A helical minibinder for a CobQ/CobB/MinD/ParA domain protein

The surface this binder covers is formed by several helices and their neighboring loops, where exposed hydrophobic side chains lie among charged ones. It belongs to a CobQ/CobB/MinD/ParA nucleotide binding domain-containing protein from Thermotogaceae. The binder has 68 residues and lays two helices across the site.

Target sequence: MGKNYIFIGLYGSGKTEVAINFALKLKELYENVAIVDLDVVSPYFRVRDVKERLQQRGLTVITPPEAVMRADVPLIATAVSGYLENPKYKVVLDVGGEKGTIVLGSLRNKLVGATTYLVVNTRRPFSQTVEEVVKTAQDLEALSGVKIDYLINNTNLGEKTTPQIIEEGENVLQEASKLLDKPVAYTVVADCLQFNGKFAVFRIERFLKDKEVKA

Starting binder: MKLTKEERADLKNIYEELLGYMETKLAILKIKIAEGDPDLEAYKPSYEHMLASYKHIKADYEEMFGND

Predicted complex (target, then binder):
Amino acid sequence: MGKNYIFIGLYGSGKTEVAINFALKLKELYENVAIVDLDVVSPYFRVRDVKERLQQRGLTVITPPEAVMRADVPLIATAVSGYLENPKYKVVLDVGGEKGTIVLGSLRNKLVGATTYLVVNTRRPFSQTVEEVVKTAQDLEALSGVKIDYLINNTNLGEKTTPQIIEEGENVLQEASKLLDKPVAYTVVADCLQFNGKFAVFRIERFLKDKEVKA
Amino acid sequence: MKLTKEERADLKNIYEELLGYMETKLAILKIKIAEGDPDLEAYKPSYEHMLASYKHIKADYEEMFGND
């Protein structure tokens, strides 16, 4: 079992909300849990915008300083690696954006034993078909040098999400799972919805309501 | 930050692979937007995000490796 957890996904996958909720559930079991925001490019809404709320819930929230975030990848990687090597922590890495993939790649030797989740929203570009999900998973593995262990079905349209929309996502991921030989760990369901389907349900509290399209 | 020659070469290759990947995806998104796909709400924000990210990463690449 890895002490560290990696969440990757394309823009609009919703991986940041999933990573936050995963870290909060880990905090129910472990004293020291950190979430690391590796969204290094975006002028968009970030984990930093909810940092105080997450800290009040007991998480250690690690957002490298803005100057480091705009610097080259080696500086970002160095800032993060100290937390990864600290045995007191369970570390959840929220790998945002294309530059986050570079940072992840430069850290891969320090992530041995980590568990990596690919978060998929089948309503977003490059994730809408089985073939697209398979290609995306293969591309992200090739670019990062990190193996994906599990898929997560986070298919949604935000407040417009219906059980049918979620079920359509489960069908796509079930087939992608077979082709990739990677299990689906969860289907993500907002607290307000009732859903049971093919995979274990992962219920989320929304922290990024105005920004979830961008995560 | 000091990188070994090997670490620097590895990082350069990672940047080049990612930039190529992004160029391909940007071209596809541009075509989808030009075709007027009913899912345009999904494609335009993805294009804008990736273009901004691409420009940033390209600038970093040139700063780090432009004299190679």

Every structure and binding outcome here is predicted in silico, not measured. Each mutant is made from and compared with the template, meaning the best design so far, and only a mutant that outperforms the template replaces it.

Changing leucine 3 to tyrosine, in the binder's opening loop, is predicted to be tolerated. Both side chains rest on the target's Pro74, and the aromatic ring finds no additional partner.

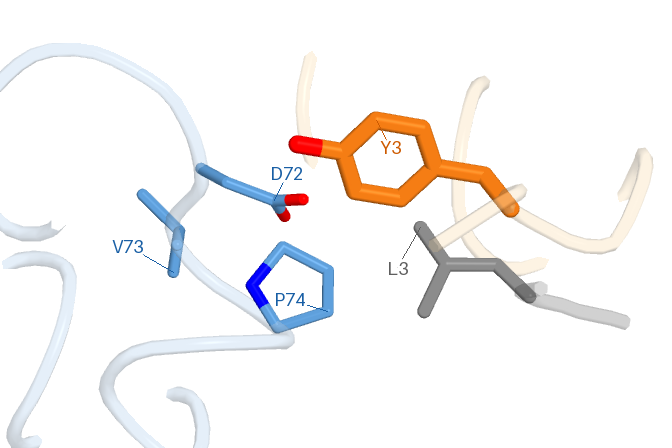
Leucine 3 to tyrosine, with the old side chain in gray, the new one in orange, and target residues Asp72, Val73 and Pro74 in blue. Each close-up shows one of several predicted models, with close polar atoms joined by dashes; the description keeps to bonds found in a majority of the models.

With leucine 29 to aspartate in the first helix and alanine 52 to valine in the second, predicted affinity falls sharply. Leu29 lies against the target's Phe126, while Ala52 has no consistent partner. The mutant cannot be placed reliably, so its contacts are unknown. A carboxylate is plausibly a poor neighbor for that hydrophobic ring, but either substitution could be responsible.

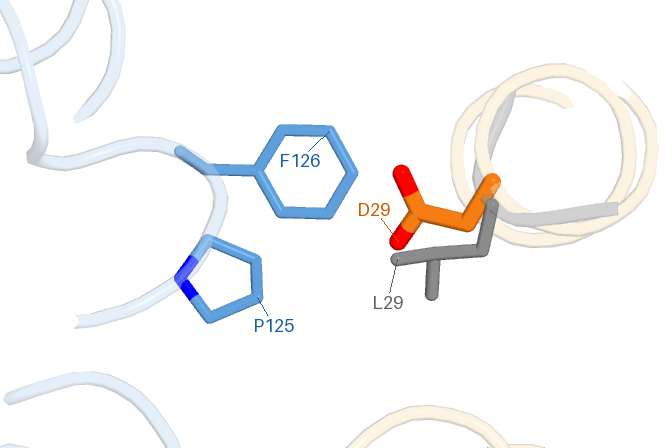
Leucine 29 to aspartate, with the mutant superimposed on the template's pose beside target Pro125 and Phe126.

Leucine 29 to phenylalanine, made alone, is predicted to be severely damaging. The new ring still meets the target's Phe126, so the contacts do not explain the loss. Hydrophobicity seems insufficient here, and leucine's size and shape may matter.

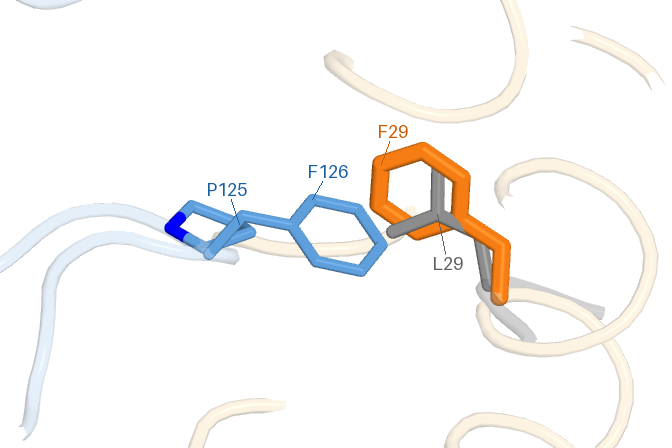
Leucine 29 to phenylalanine, next to target Pro125 and Phe126.

Alanine 52 to glycine leaves predicted affinity about level. Neither residue keeps a contact with the target, and glycine's usual tendency to loosen a helix has no evident cost.

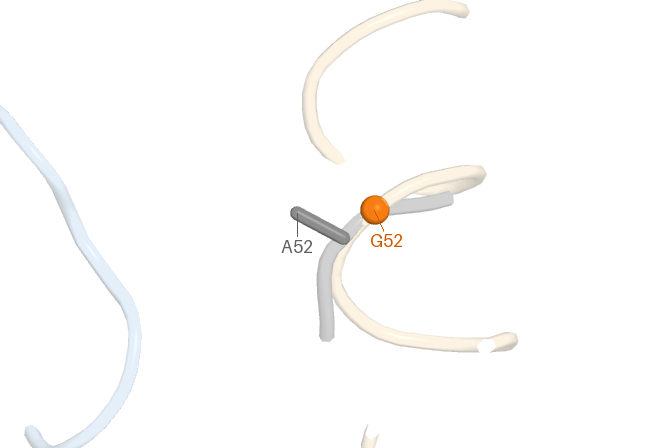
Alanine 52 to glycine, with no target residue near enough to draw.

The mutant carrying glutamate 17 to lysine, in the first helix, outperforms the template in silico. Glu17 only grazes the target's Leu143, whereas Lys17 forms a hydrogen bond to the backbone of the target's Ala142. Lysine can donate to a carbonyl oxygen and a charged glutamate cannot, which may explain the gain. Lys17 enters the template.

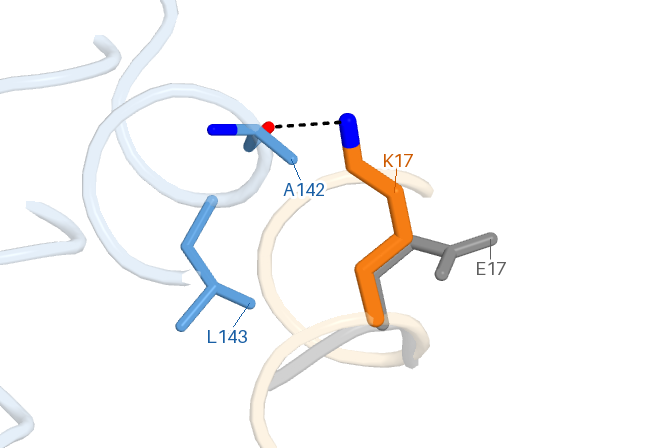
Glutamate 17 to lysine, near target Ala142 and Leu143.

At the same position, lysine 17 to isoleucine underperforms in silico. The bond to the target's Ala142 disappears, leaving a glancing touch on its Leu143. The binder also loses the salt bridge from Asp10 to target Arg108, and the packing of Leu11 and Ile14 on target Pro74 and Gly105, although its His56 now reaches target Arg70. Of the three residues compared at position 17, only lysine has a side-chain donor, which supports a role for that bond. The template keeps Lys17.

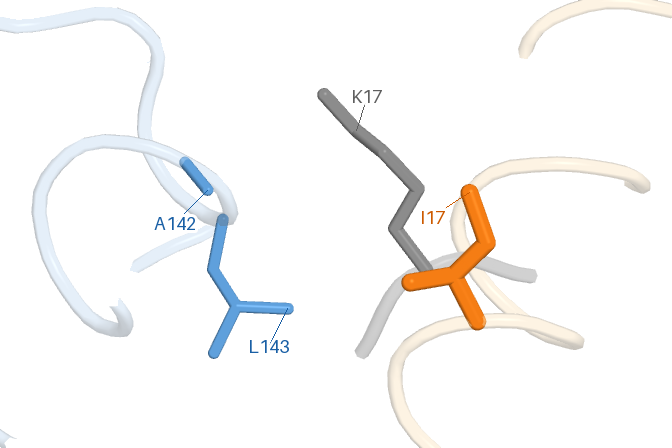
Lysine 17 to isoleucine, near target Ala142 and Leu143.

One helical turn along, tyrosine 21 to asparagine is predicted to be damaging. Tyr21 covers the target's Asp139 and Leu143. Asparagine hydrogen-bonds to the former and still touches the latter, while the binder's Lys25 loses its salt bridge to that aspartate. A small amide probably cannot replace the broad packing surface of a ring, even with a new hydrogen bond. Tyr21 stays.

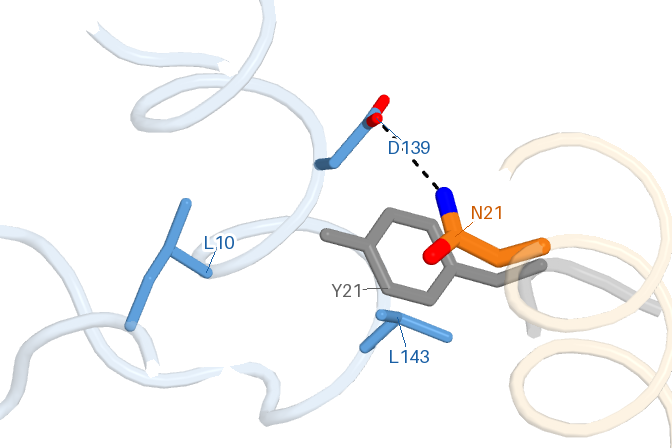
Tyrosine 21 to asparagine, among target Leu10, Asp139 and Leu143.

With isoleucine 14 to leucine, also in the first helix, predicted affinity rises. Packing shifts from the target's Ile102 and Gly105 to its Gly105 and Ser106, and the binder's His49 gains a hydrogen bond to target Glu98. Leucine branches farther from the backbone, which generally suits a helix and may fit better over the shallow surface at a glycine. Leu14 is carried forward.

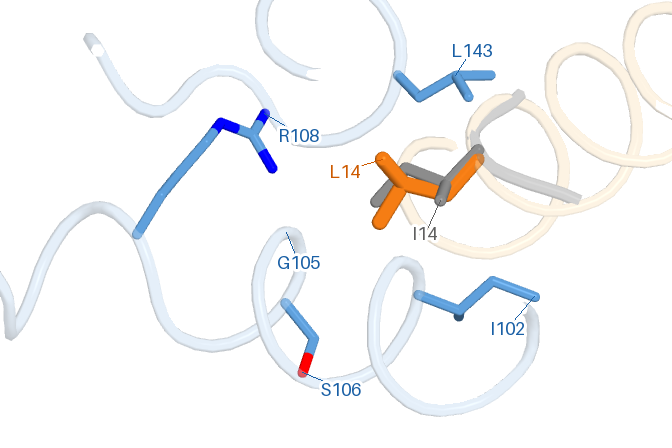
Isoleucine 14 to leucine, with target Ile102, Gly105, Ser106, Arg108 and Leu143.

Pairing leucine 18 to methionine in the first helix with proline 45 to glutamate in the second is predicted to be advantageous. Met18 keeps leucine's contacts with the target's Glu98, Ile102 and Leu143 and adds Thr101. Where Pro45 merely brushes the target's Tyr11, Glu45 lies against Tyr11 and Lys214 and forms salt bridges with Arg124 and Lys214. Elsewhere, binder Ser46, Ile57 and Met64 pick up target Pro125, Ile102 and Asp72, respectively, while binder His49 lets go of target Val41 and Glu98.

A flexible methionine, a complementary charge or the removal of a helical proline could each help, and this mutant cannot separate them. Both substitutions join the template.

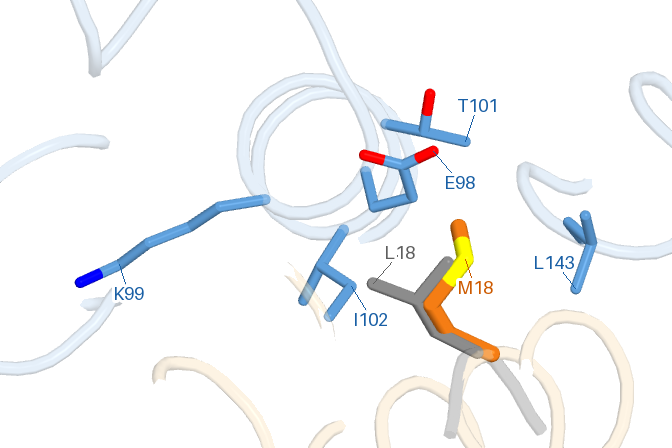
Leucine 18 to methionine, with target Glu98, Lys99, Thr101, Ile102 and Leu143.

Leucine 29 to proline underperforms this template in silico. The position loses its hold on the target's Phe126, though the binder's Tyr43 now touches that ring. The links from binder Lys25 to target Asp139 and from binder Met64 to target Asp72 also go. Proline may distort the helix, and all three replacements of Leu29 are consistent with a preference for leucine's particular fit.

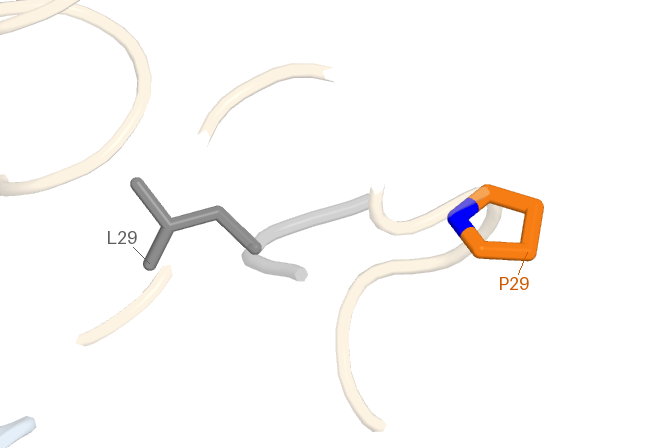
Leucine 29 to proline, with the old binder superimposed on the new pose and no target residue near enough to draw.

Serine 46 to aspartate together with aspartate 60 to glutamate, both in the second helix, makes little difference to predicted affinity. Position 46 trades a hydrogen bond for a salt bridge with the target's Arg124 and stays on its Pro125. Glu60 preserves the salt bridge to target Lys99 and adds packing there, while binder Met64 leaves target Asp72. Exposed ion pairs compete with water, which may limit their value.

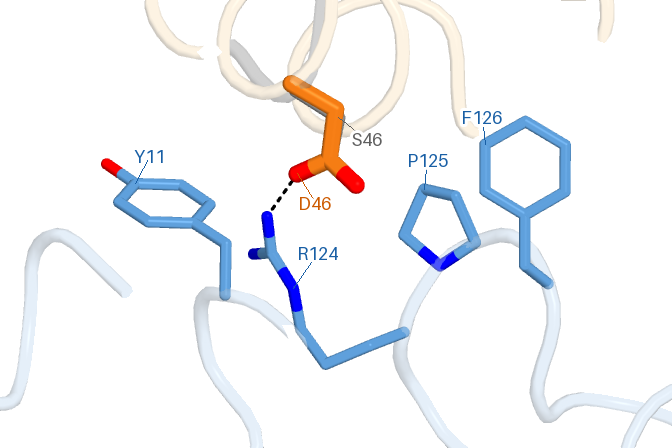
Serine 46 to aspartate, beside target Tyr11, Arg124, Pro125 and Phe126.

In the first helix, leucine 11 to tryptophan with isoleucine 28 to arginine is predicted to be tolerated. Trp11 retains the target's Val73 and Pro74 and extends to its Ala77, Ile102 and Ser106. Arg28, like isoleucine, leans on target Phe126. Binder Tyr15 and Met64, however, lose target Val73 and Asp72, so the tryptophan's wider reach may be offset elsewhere.

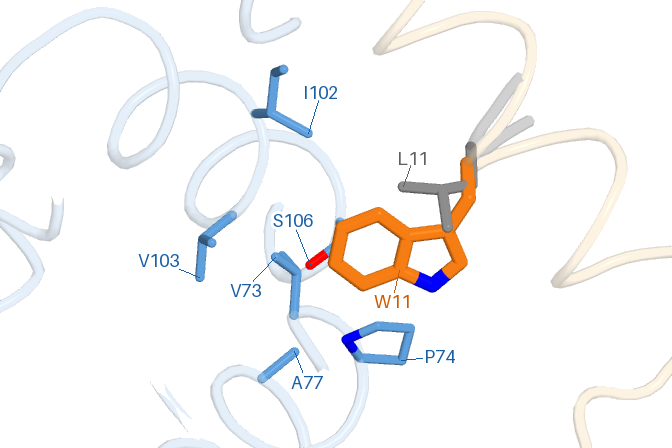
Leucine 11 to tryptophan, with target Val73, Pro74, Ala77, Ile102, Val103 and Ser106.

Serine 46 to valine performs on a par with the template in silico. Valine gives up the hydrogen bond to the target's Arg124, keeps its Pro125 and adds its Tyr11. Either the bond contributes little or nonpolar packing makes up for it.

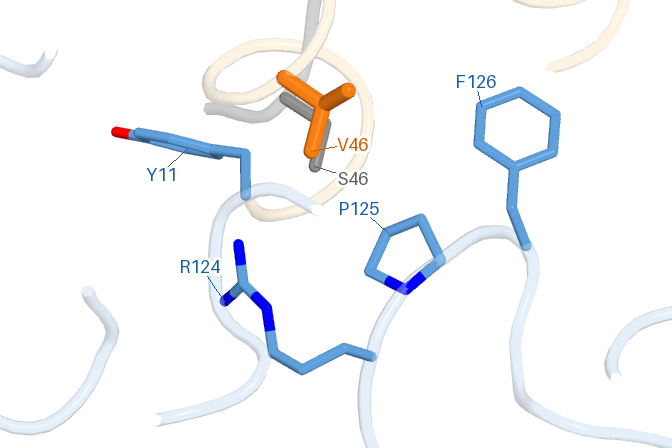
Serine 46 to valine, beside target Tyr11, Arg124, Pro125 and Phe126.

Predicted affinity holds steady with leucine 11 to serine. The small polar side chain loses the target's Val73 but still touches its Pro74. Since mutants with both larger and smaller residues here fare alike, this position appears to bear little of the load.

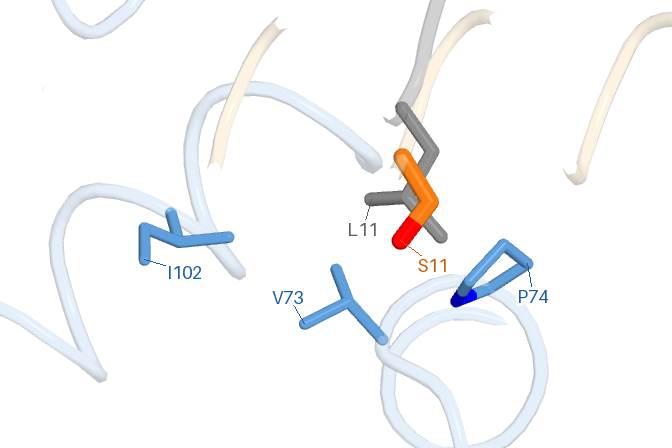
Leucine 11 to serine, near target Val73, Pro74 and Ile102.

Combining tyrosine 43 to leucine with serine 46 to methionine, in the second helix, is predicted to be neutral. Leu43 stays on the target's Pro125 but lacks the hydroxyl to bond with its Gln128. Met46 drops the bond to target Arg124 and spreads over Tyr11, Pro125 and Phe126. The salt bridge from binder Lys25 to target Asp139 is also lost. Added hydrophobic contact may balance the polar losses.

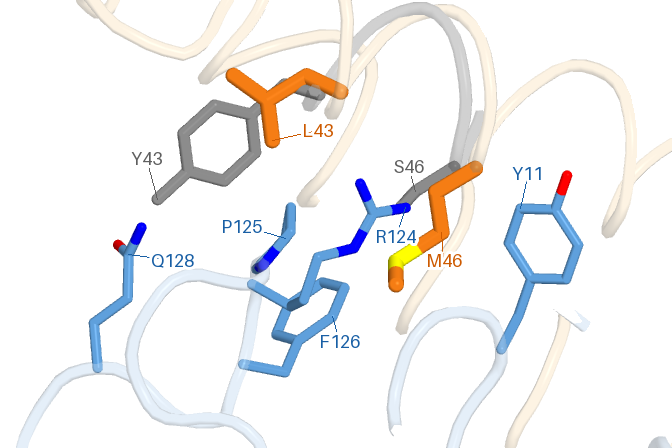
Serine 46 to methionine and tyrosine 43 to leucine, with target Tyr11, Arg124, Pro125, Phe126 and Gln128.

A mutant with tyrosine 15 to methionine in the first helix and histidine 49 to phenylalanine in the second roughly matches the template in silico. Met15 keeps the target's Ile102 but not its Val73. Phe49 retains target Tyr11 and also reaches target Ser42, Pro43 and Tyr44. The substitutions may each be neutral, or they may cancel.

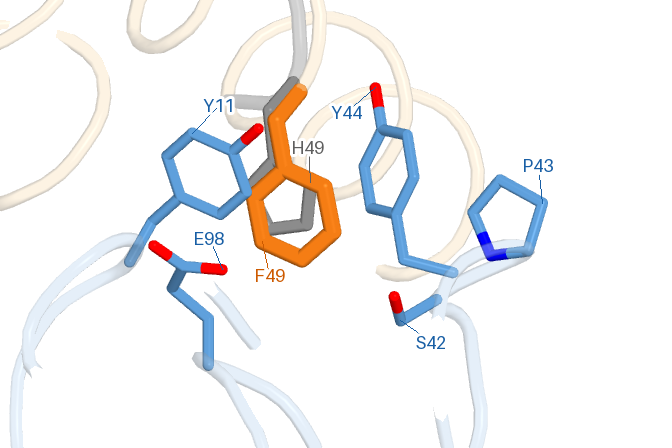
Histidine 49 to phenylalanine, among target Tyr11, Ser42, Pro43, Tyr44 and Glu98.

Glutamate 45 to asparagine is predicted to be tolerated. The salt bridges to the target's Arg124 and Lys214 vanish, leaving only faint contact with its Tyr11 and Lys214, and binder Ser46 slips off target Pro125. The charge therefore seems dispensable. The earlier paired gain may owe more to Met18 or to removing proline, though neither is tested alone.

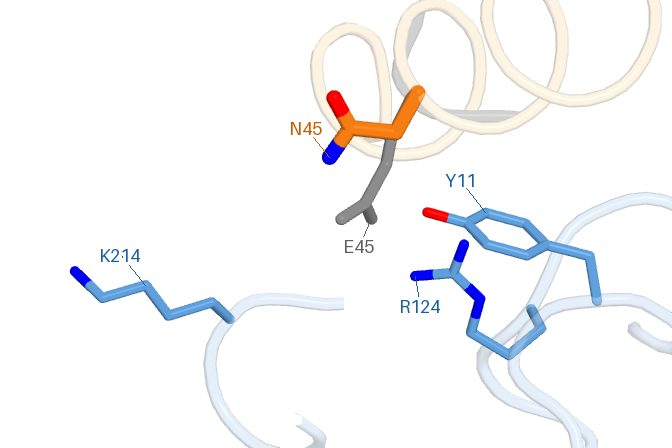
Glutamate 45 to asparagine, near target Tyr11, Arg124 and Lys214.

With lysine 25 to isoleucine, in the first helix, predicted affinity is essentially unchanged. Isoleucine maintains the packing on the target's Phe126 but cannot form lysine's salt bridge with its Asp139. Binder Met50 gains target Glu98, while binder Ser46 loses target Pro125. The useful part of this lysine may be its hydrocarbon chain.

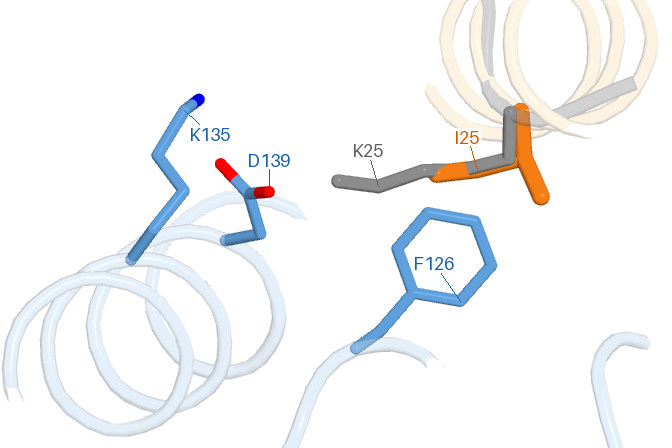
Lysine 25 to isoleucine, with target Phe126, Lys135 and Asp139.

The best design overall carries isoleucine 14 to leucine, glutamate 17 to lysine, leucine 18 to methionine and proline 45 to glutamate. It far outperforms the starting binder in silico, and its interface is predicted with confidence.

Its sequence: MKLTKEERADLKNLYEKMLGYMETKLAILKIKIAEGDPDLEAYKESYEHMLASYKHIKADYEEMFGND

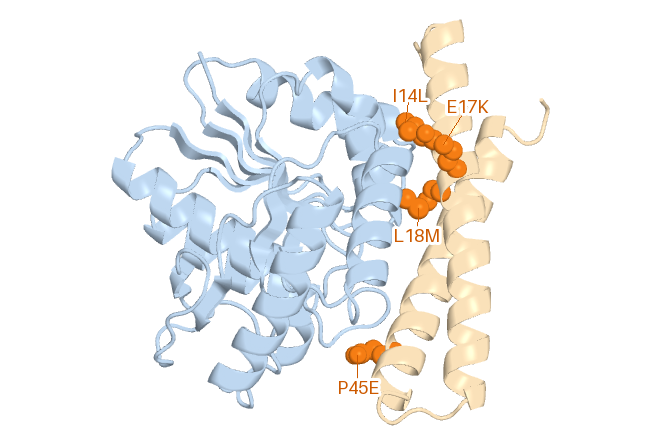
The whole final complex, with the target in pale blue, the binder in pale orange and the side chains that differ from the start as orange spheres.

Against this target, the predictions favor a closely fitted first helix. They prefer leucine at binder position 14 over target Gly105 and Ser106, a lysine donor at 17 for the backbone of target Ala142, tyrosine's ring at 21 across target Asp139 and Leu143, and leucine at 29 against target Phe126. Methionine at 18, reaching target Thr101 and Ile102, is favored in company with a replacement for proline at 45, where glutamate and asparagine serve about equally.

The predictions leave more freedom at binder positions 3, 11, 25 and 46, and, on the evidence of paired substitutions only, at 15, 28, 43, 49 and 60. Extra bulk or an extra salt bridge at these sites brings no computed gain in the mutants examined. The choices to avoid on predicted affinity are isoleucine or glutamate at 17, asparagine at 21 and, above all, exchanging Leu29 for phenylalanine, proline or probably aspartate.